Biochemist: The target is a methyltransferase family protein from Actinomycetes, possibly a single domain of it: MKEVDQSRLDAYWSERADAYDSGQRRVQRWDLDREMWTEIWRDVLPSPPAAVLDVGTGTGHVALMLAEAGYRVTGVDSSAGMLDVAARHAGTLATESGRRPHLLLGDAHAPPVAPGSQDAVVCRYLMWTLRDPVTALRAWRGLLRPGGVLALVDSTWFAGGHDESPESFVDTYGPVLSSLPLAEARSIDPTLEAVRAAGFEQVVSRPLHEVLEADRRTGAAPGHRPRLQHLVTARA

The starting design is a 74-residue minibinder: MSEPFLFMAFFLMPLVRDRVESVEDEEKKEEQREIFKEYDKEFLEMLAEGNDDEDEYPELLSELMRKLKEVENR

This is the structural model for those sequences.
Amino acid sequence: MKEVDQSRLDAYWSERADAYDSGQRRVQRWDLDREMWTEIWRDVLPSPPAAVLDVGTGTGHVALMLAEAGYRVTGVDSSAGMLDVAARHAGTLATESGRRPHLLLGDAHAPPVAPGSQDAVVCRYLMWTLRDPVTALRAWRGLLRPGGVLALVDSTWFAGGHDESPESFVDTYGPVLSSLPLAEARSIDPTLEAVRAAGFEQVVSRPLHEVLEADRRTGAAPGHRPRLQHLVTARA
Amino acid sequence: MSEPFLFMAFFLMPLVRDRVESVEDEEKKEEQREIFKEYDKEFLEMLAEGNDDEDEYPELLSELMRKLKEVENR
């Protein structure tokens, strides 16, 4: 099986970053989502103005909300177009500190930040896409100060795997999804195992019932059912 | 509103495009490109409208994959 060309994936989203960002921001829940997610992060991150690295920052949703909350945020993404959108949003961000996320083009497996420079590393909805999650997590651990915090959010997006997909999709993309270590996991446990294997300590998870409840009230994204998400935290 | 949809759609549609761009037969590749563009447009319109019909995205994806496979098999 020929491997997926990551540069084509990055190019696709770079070309369409504006359209996807506009669609996401038109949703009536935008302000509620920011308040809810800010509290989720604040509960587990060190107090602002702690240095936080957001891996897979995309159009900057997490990075921007953390910057608004007073954190010193660096966001990393491999898609230049996604970062352009994030930069435009950061340019209009009004904070009392004047702080904006610092946005860097980079690979999640080797973020371009100094070792030991971060108080926390966060990522949301990224772990399931990683081809070598333990290597990525080891790299992130090295970017954290001793005792620094890892906080990640993910779910069991493809727990049904091949059984829940149309037959033609299964024939075509099943091998790709099955080659992603965490994508078809039936629980968050394989993600916890990867975090432990990378050398993190105090690895725990919390089910995000508040997110599930919000999704059930207003509907999840088109084509997806509300799913329980998990906040995983650990110490370097 | 959960961001999982954007992550999932963000990953699956680019994978479909990557497969189309990997096709060796140039006539089939170009035909598949036109099919992909049509469905990509519909997907983007669905995203922009905030459509919450949970069956519409799987149906669009299944139809796209069926049409791409028909070209592949000729």

How does it sit?

Structural biologist: Every structure and outcome here is a computational prediction, with no assay behind it. The binder's first helix lays F7, M8, F10, F11 and L12 against an aromatic target surface that includes W13, Y20, Y125, W128 and F158. Its second helix meets target Y12 and R16, and its third lies by target F169 and Y173.

Biochemist: What does K69→E do in the third helix?

Structural biologist: The mutant scores level with the starting design, which remains our template, the best so far. The lysine pairs with target D171, while the glutamate only grazes target T172. That salt bridge seems dispensable.

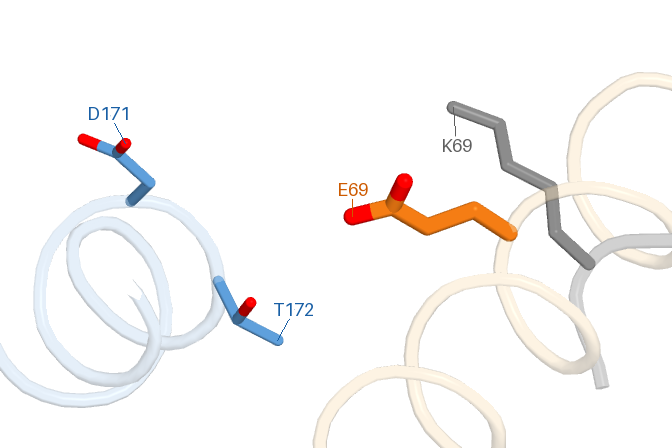
K69→E beside target D171 and T172, with the old side chain gray, the new one orange and target residues blue. Each close-up shows one of several predicted models, with close polar atoms joined by dashes; only those that persist from model to model count as bonds in the text.

Biochemist: And F10→V + L15→F + D40→N?

Structural biologist: It scores below the template and is dropped. In the template, F10 rests on target W13 and Y20, L15 nestles among target V4, L9, Y173 and V176, and D40 hydrogen-bonds to target Y12 and pairs with R16. The mutant has no reliable placement, so lost aromatic surface, crowding and lost charge all remain possible causes.

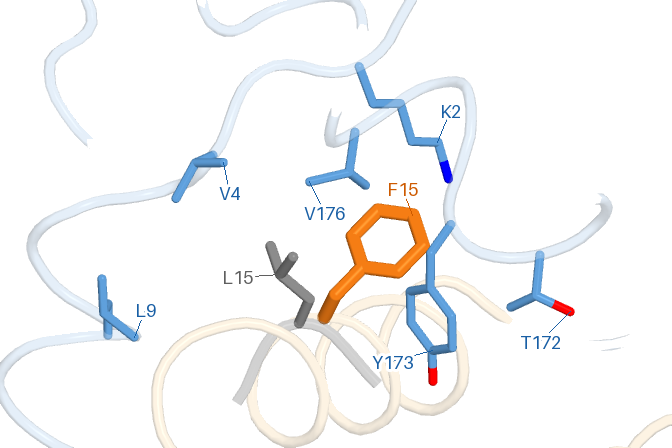
L15→F with target V4, L9, Y173 and V176.

Biochemist: What about shortening an acid, with E3→D?

Structural biologist: The two score alike, so E3 stays. The glutamate lies against target Y125, whereas aspartate just brushes it, along with A220 and A221. That packing appears to matter little.

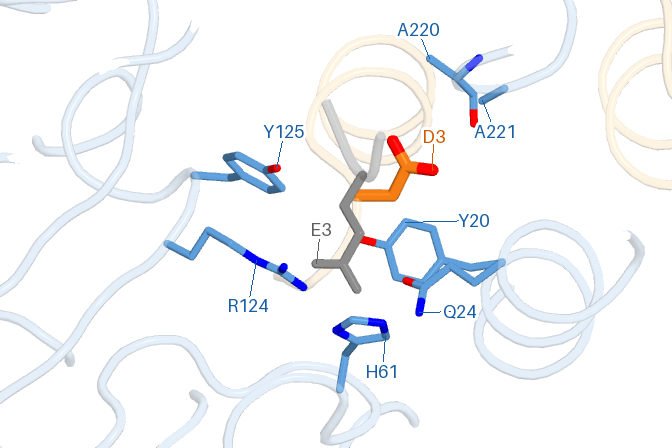
E3→D near target Y125, A220 and A221.

Biochemist: How does M13→L + R17→I fare?

Structural biologist: It ties with the template and is left behind. Leucine covers target Y12 as methionine does. Isoleucine gives up the arginine's salt bridge to target E15, but escapes the like charge of target R16 and packs against R8 and Y12. These effects may cancel, though the pose also shifts.

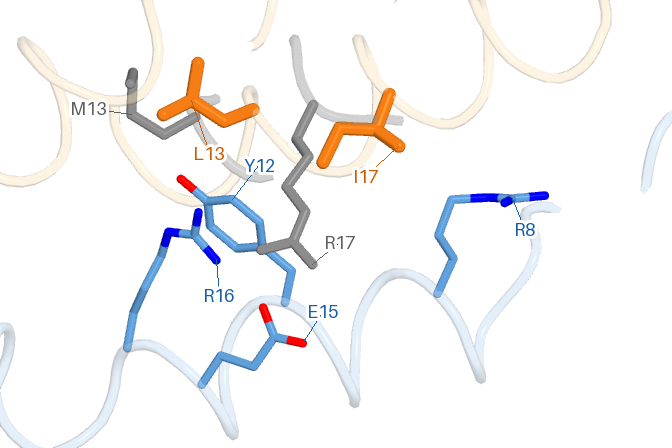
M13→L and R17→I with target R8, Y12, E15 and R16.

Biochemist: What comes of S22→N + P58→E?

Structural biologist: This mutant scores far above the template and replaces it. Asparagine keeps the serine's hydrogen bond to target R8. In the third helix, proline has no lasting target contact, while glutamate forms a salt bridge with target R225. Gaining a charge pair and removing a helix-straining proline could both help, but neither edit is tested alone.

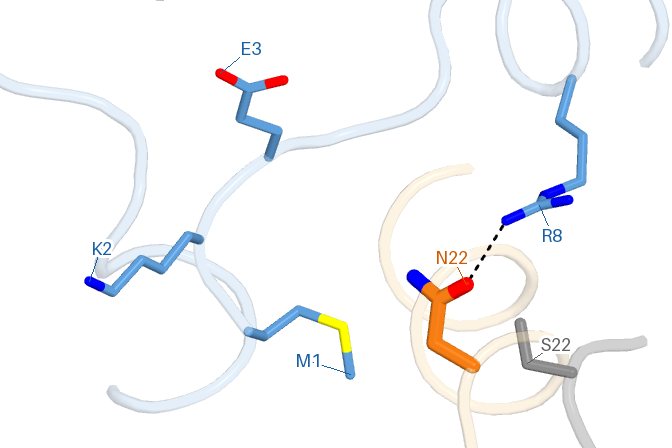
S22→N near target K2 and R8.

Biochemist: And R19→Q + E54→D?

Structural biologist: The score holds steady, and so does the template. R19 leans on target P175; glutamine instead hydrogen-bonds to that residue's backbone and touches V176. E54 hydrogen-bonds to target H224, whereas D54 packs against G223 and H224 and makes a backbone bond with P222. It looks like an even trade.

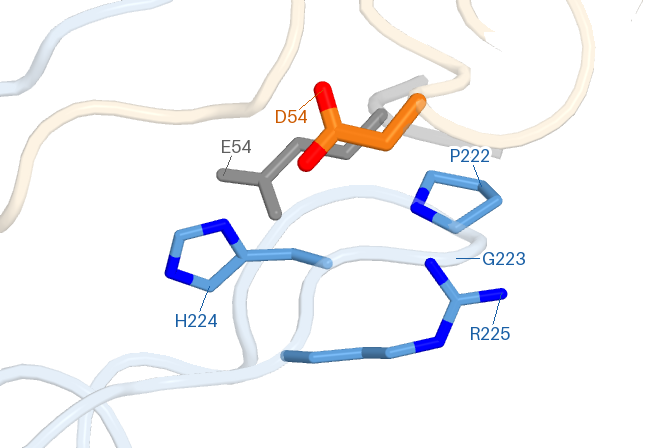
E54→D beside target P222, G223 and H224.

Biochemist: What happens with L15→V + D40→T?

Structural biologist: It scores far below the template and is discarded. No dependable pose emerges. Valine is shorter and less suited to a helix than leucine, so it may underfill the patch at target V4, L9 and V176. Threonine cannot supply the charge that pairs with target R16. Either could be responsible.

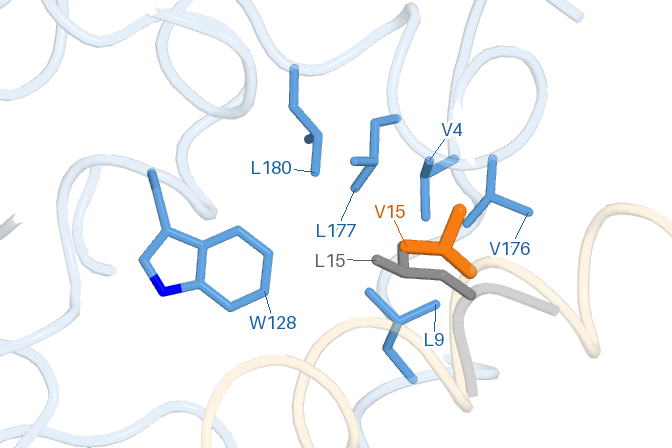
L15→V, laid onto the earlier design's pose, with target V4, L9 and V176.

Biochemist: How about L47→F, in the second helix?

Structural biologist: That scores above the template and is carried forward. Leucine only skims target A19 and G23; with phenylalanine, the residue's backbone hydrogen-bonds to target R26. Binder E3 also picks up target Q24, and binder L6 meets target Y20, though F10 and P14 lose some packing. The benefit may come from how the binder settles, since the new bond does not involve the ring.

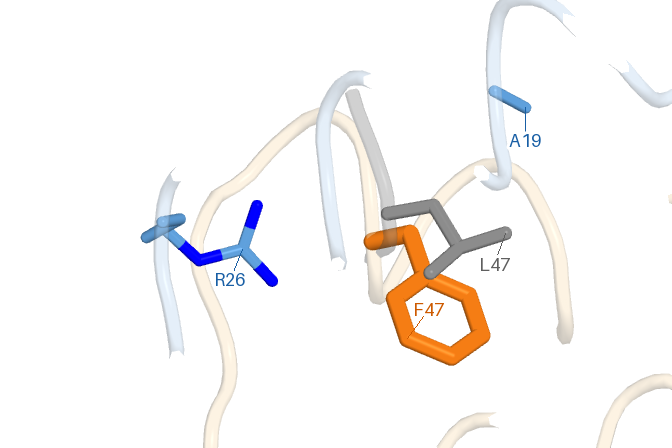
L47→F with target A19 and R26.

Biochemist: What does P14→A + L61→F give?

Structural biologist: A score far above the template, so both edits are kept. Alanine retains the proline's contact with target Y12 but loses L9, and F61 holds target Y173 but loses F169. Those shrinking contacts don't explain the gain. Alanine may stabilize the first helix by restoring a backbone hydrogen bond that proline cannot donate.

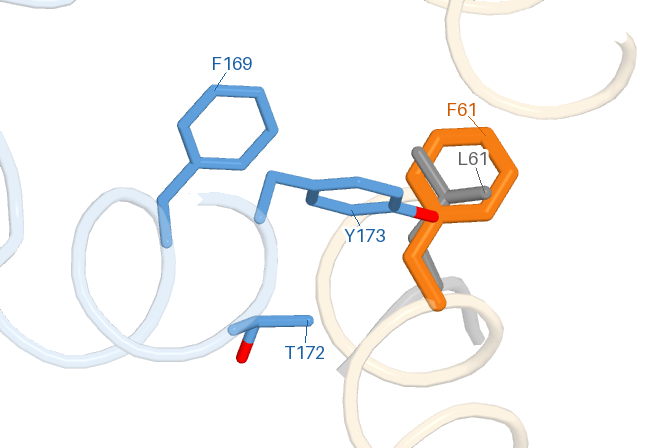
L61→F with target F169, T172 and Y173.

Biochemist: And P4→L, near the start of that helix?

Structural biologist: It scores on a par with the template, which keeps P4. Proline sits on target Y125 and W157; leucine keeps Y125 and exchanges W157 for R227. Proline is generally comfortable in a helix's first turn, so there may be little strain to relieve.

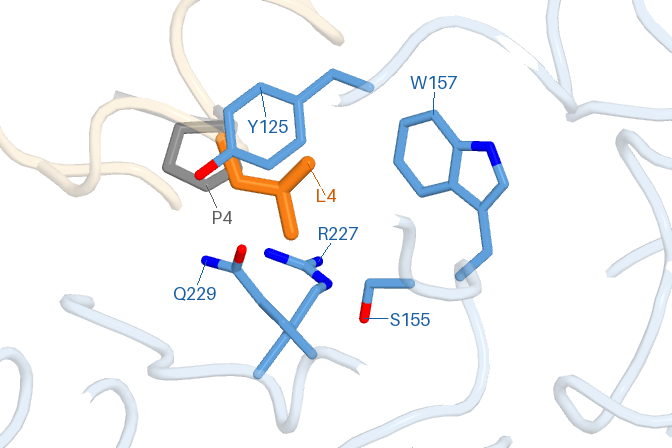
P4→L with target Y125, W157 and R227.

Biochemist: What about F36→W + D40→E + F47→L?

Structural biologist: The mutant scores above the template and takes its place. Tryptophan packs against target Y12 as phenylalanine does. Glutamate preserves the aspartate's hydrogen bond to Y12 and salt bridge to target R16. Back at leucine, position 47 loses its packing on target A19 and G23 and its bond to R26. A broader ring or a longer acid might fit better, but the credit can't be assigned.

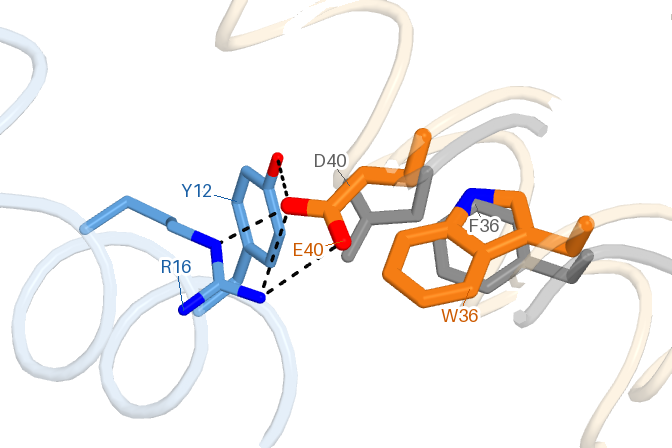
F36→W and D40→E with target Y12 and R16.

Biochemist: How does E40→R + E58→V turn out?

Structural biologist: Its score falls far below the template's, so both glutamates stay. R40 loses the hydrogen bond to target Y12 and puts a positive charge beside target R16. V58 still touches target F169 but cannot pair with R225. Binder M13 and R17 also come away from target Y12. Disrupted charge pairing is a likely cause, though the two sites can't be separated.

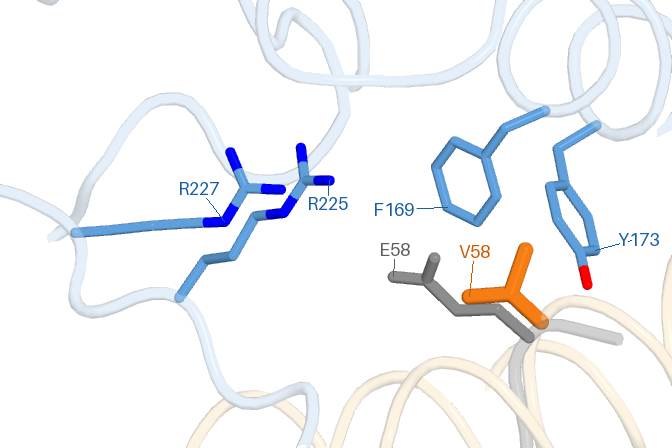
E58→V with target F169 and R225.

Biochemist: And R19→M + K37→E?

Structural biologist: There is no real change in score, and neither is adopted. Methionine swaps the arginine's packing and hydrogen bond at target P175 for contact with V176. Position 37, in the second helix, makes no persistent target contact with either charge. Both positions seem tolerant.

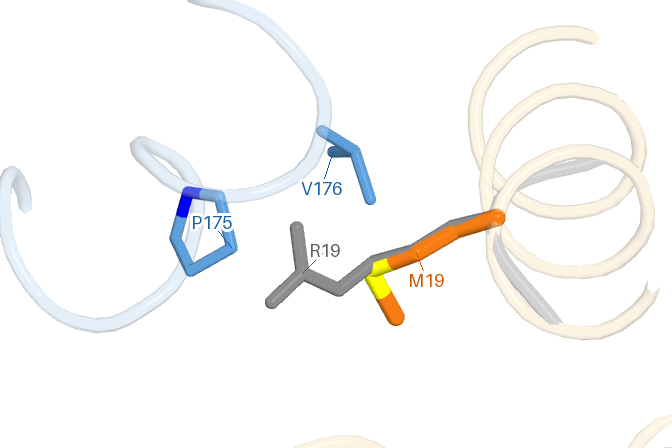
R19→M beside target P175 and V176.

Biochemist: What if F61→L is made alone?

Structural biologist: It scores even with the template, so F61 remains. Phenylalanine contacts target Y173; leucine does too, adding a backbone hydrogen bond there and reaching F169, while binder R19 lets go of target P175. Since either residue serves here, P14→A is the likelier source of the earlier gain, although the background has changed.

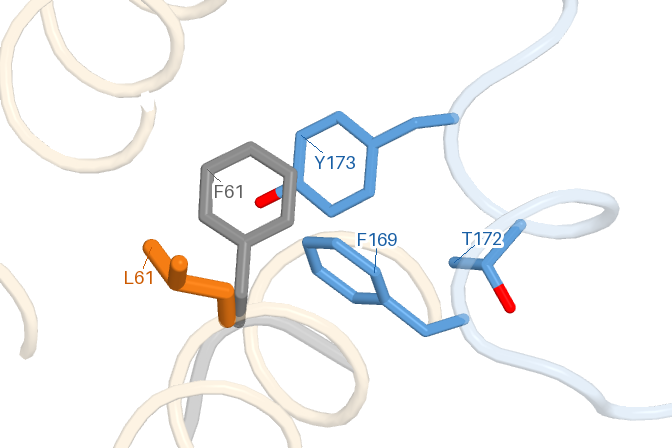
F61→L with target F169, T172 and Y173.

Biochemist: What about P4→A + D53→E + S62→M?

Structural biologist: It matches the template's score and is not taken up. Alanine touches target Y125 and W157 just as proline does. Either acid at loop position 53 rests on target P222, and either residue at 62, in the third helix, hardly reaches target T172. Little changes at these sites.

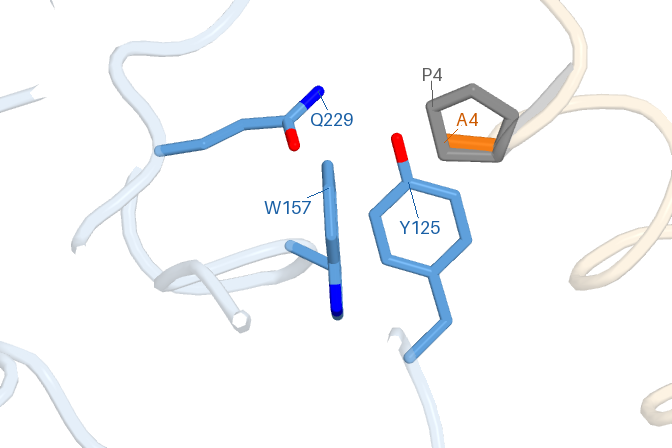
P4→A with target Y125 and W157.

Biochemist: Which design is best overall?

Structural biologist: The current template, which scores far above the start and has a confidently predicted interface. It carries P14→A + S22→N + F36→W + D40→E + P58→E + L61→F, with position 47 back at leucine.

Its sequence is: MSEPFLFMAFFLMALVRDRVENVEDEEKKEEQREIWKEYEKEFLEMLAEGNDDEDEYEELFSELMRKLKEVENR

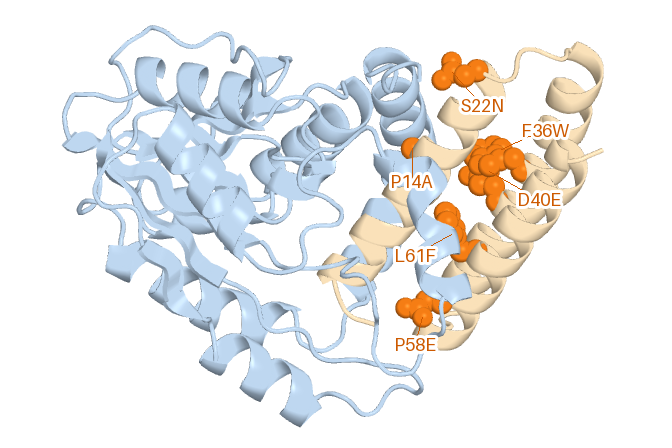
The final complex, with the target pale blue, the binder pale orange and side chains that differ from the start as orange spheres.

Biochemist: So what does this target want from a binder?

Structural biologist: The predictions favor a hydrophobic first helix, with F7, M8, F10, F11 and L12 covering the target's aromatic surface and L15 against target V4, L9 and V176. Most of those are never varied, so their importance is inferred from contacts. Around target Y12, the favored design has alanine at 14 and an aromatic ring at 36. It places acids at 40 and 58, facing target R16 and R225, a hydrogen-bonding side chain at 22 for target R8, and leucine or phenylalanine at 61 for target Y173. Binder positions 4, 19, 37 and 69 look forgiving.

The predictions argue against proline at 14 or 58, replacing L15 with valine or phenylalanine, and removing or reversing the negative charges at 40 and 58. Each warning rests on combined edits, but every mutant that scores below its template lacks the acid at 40, so I would preserve that first.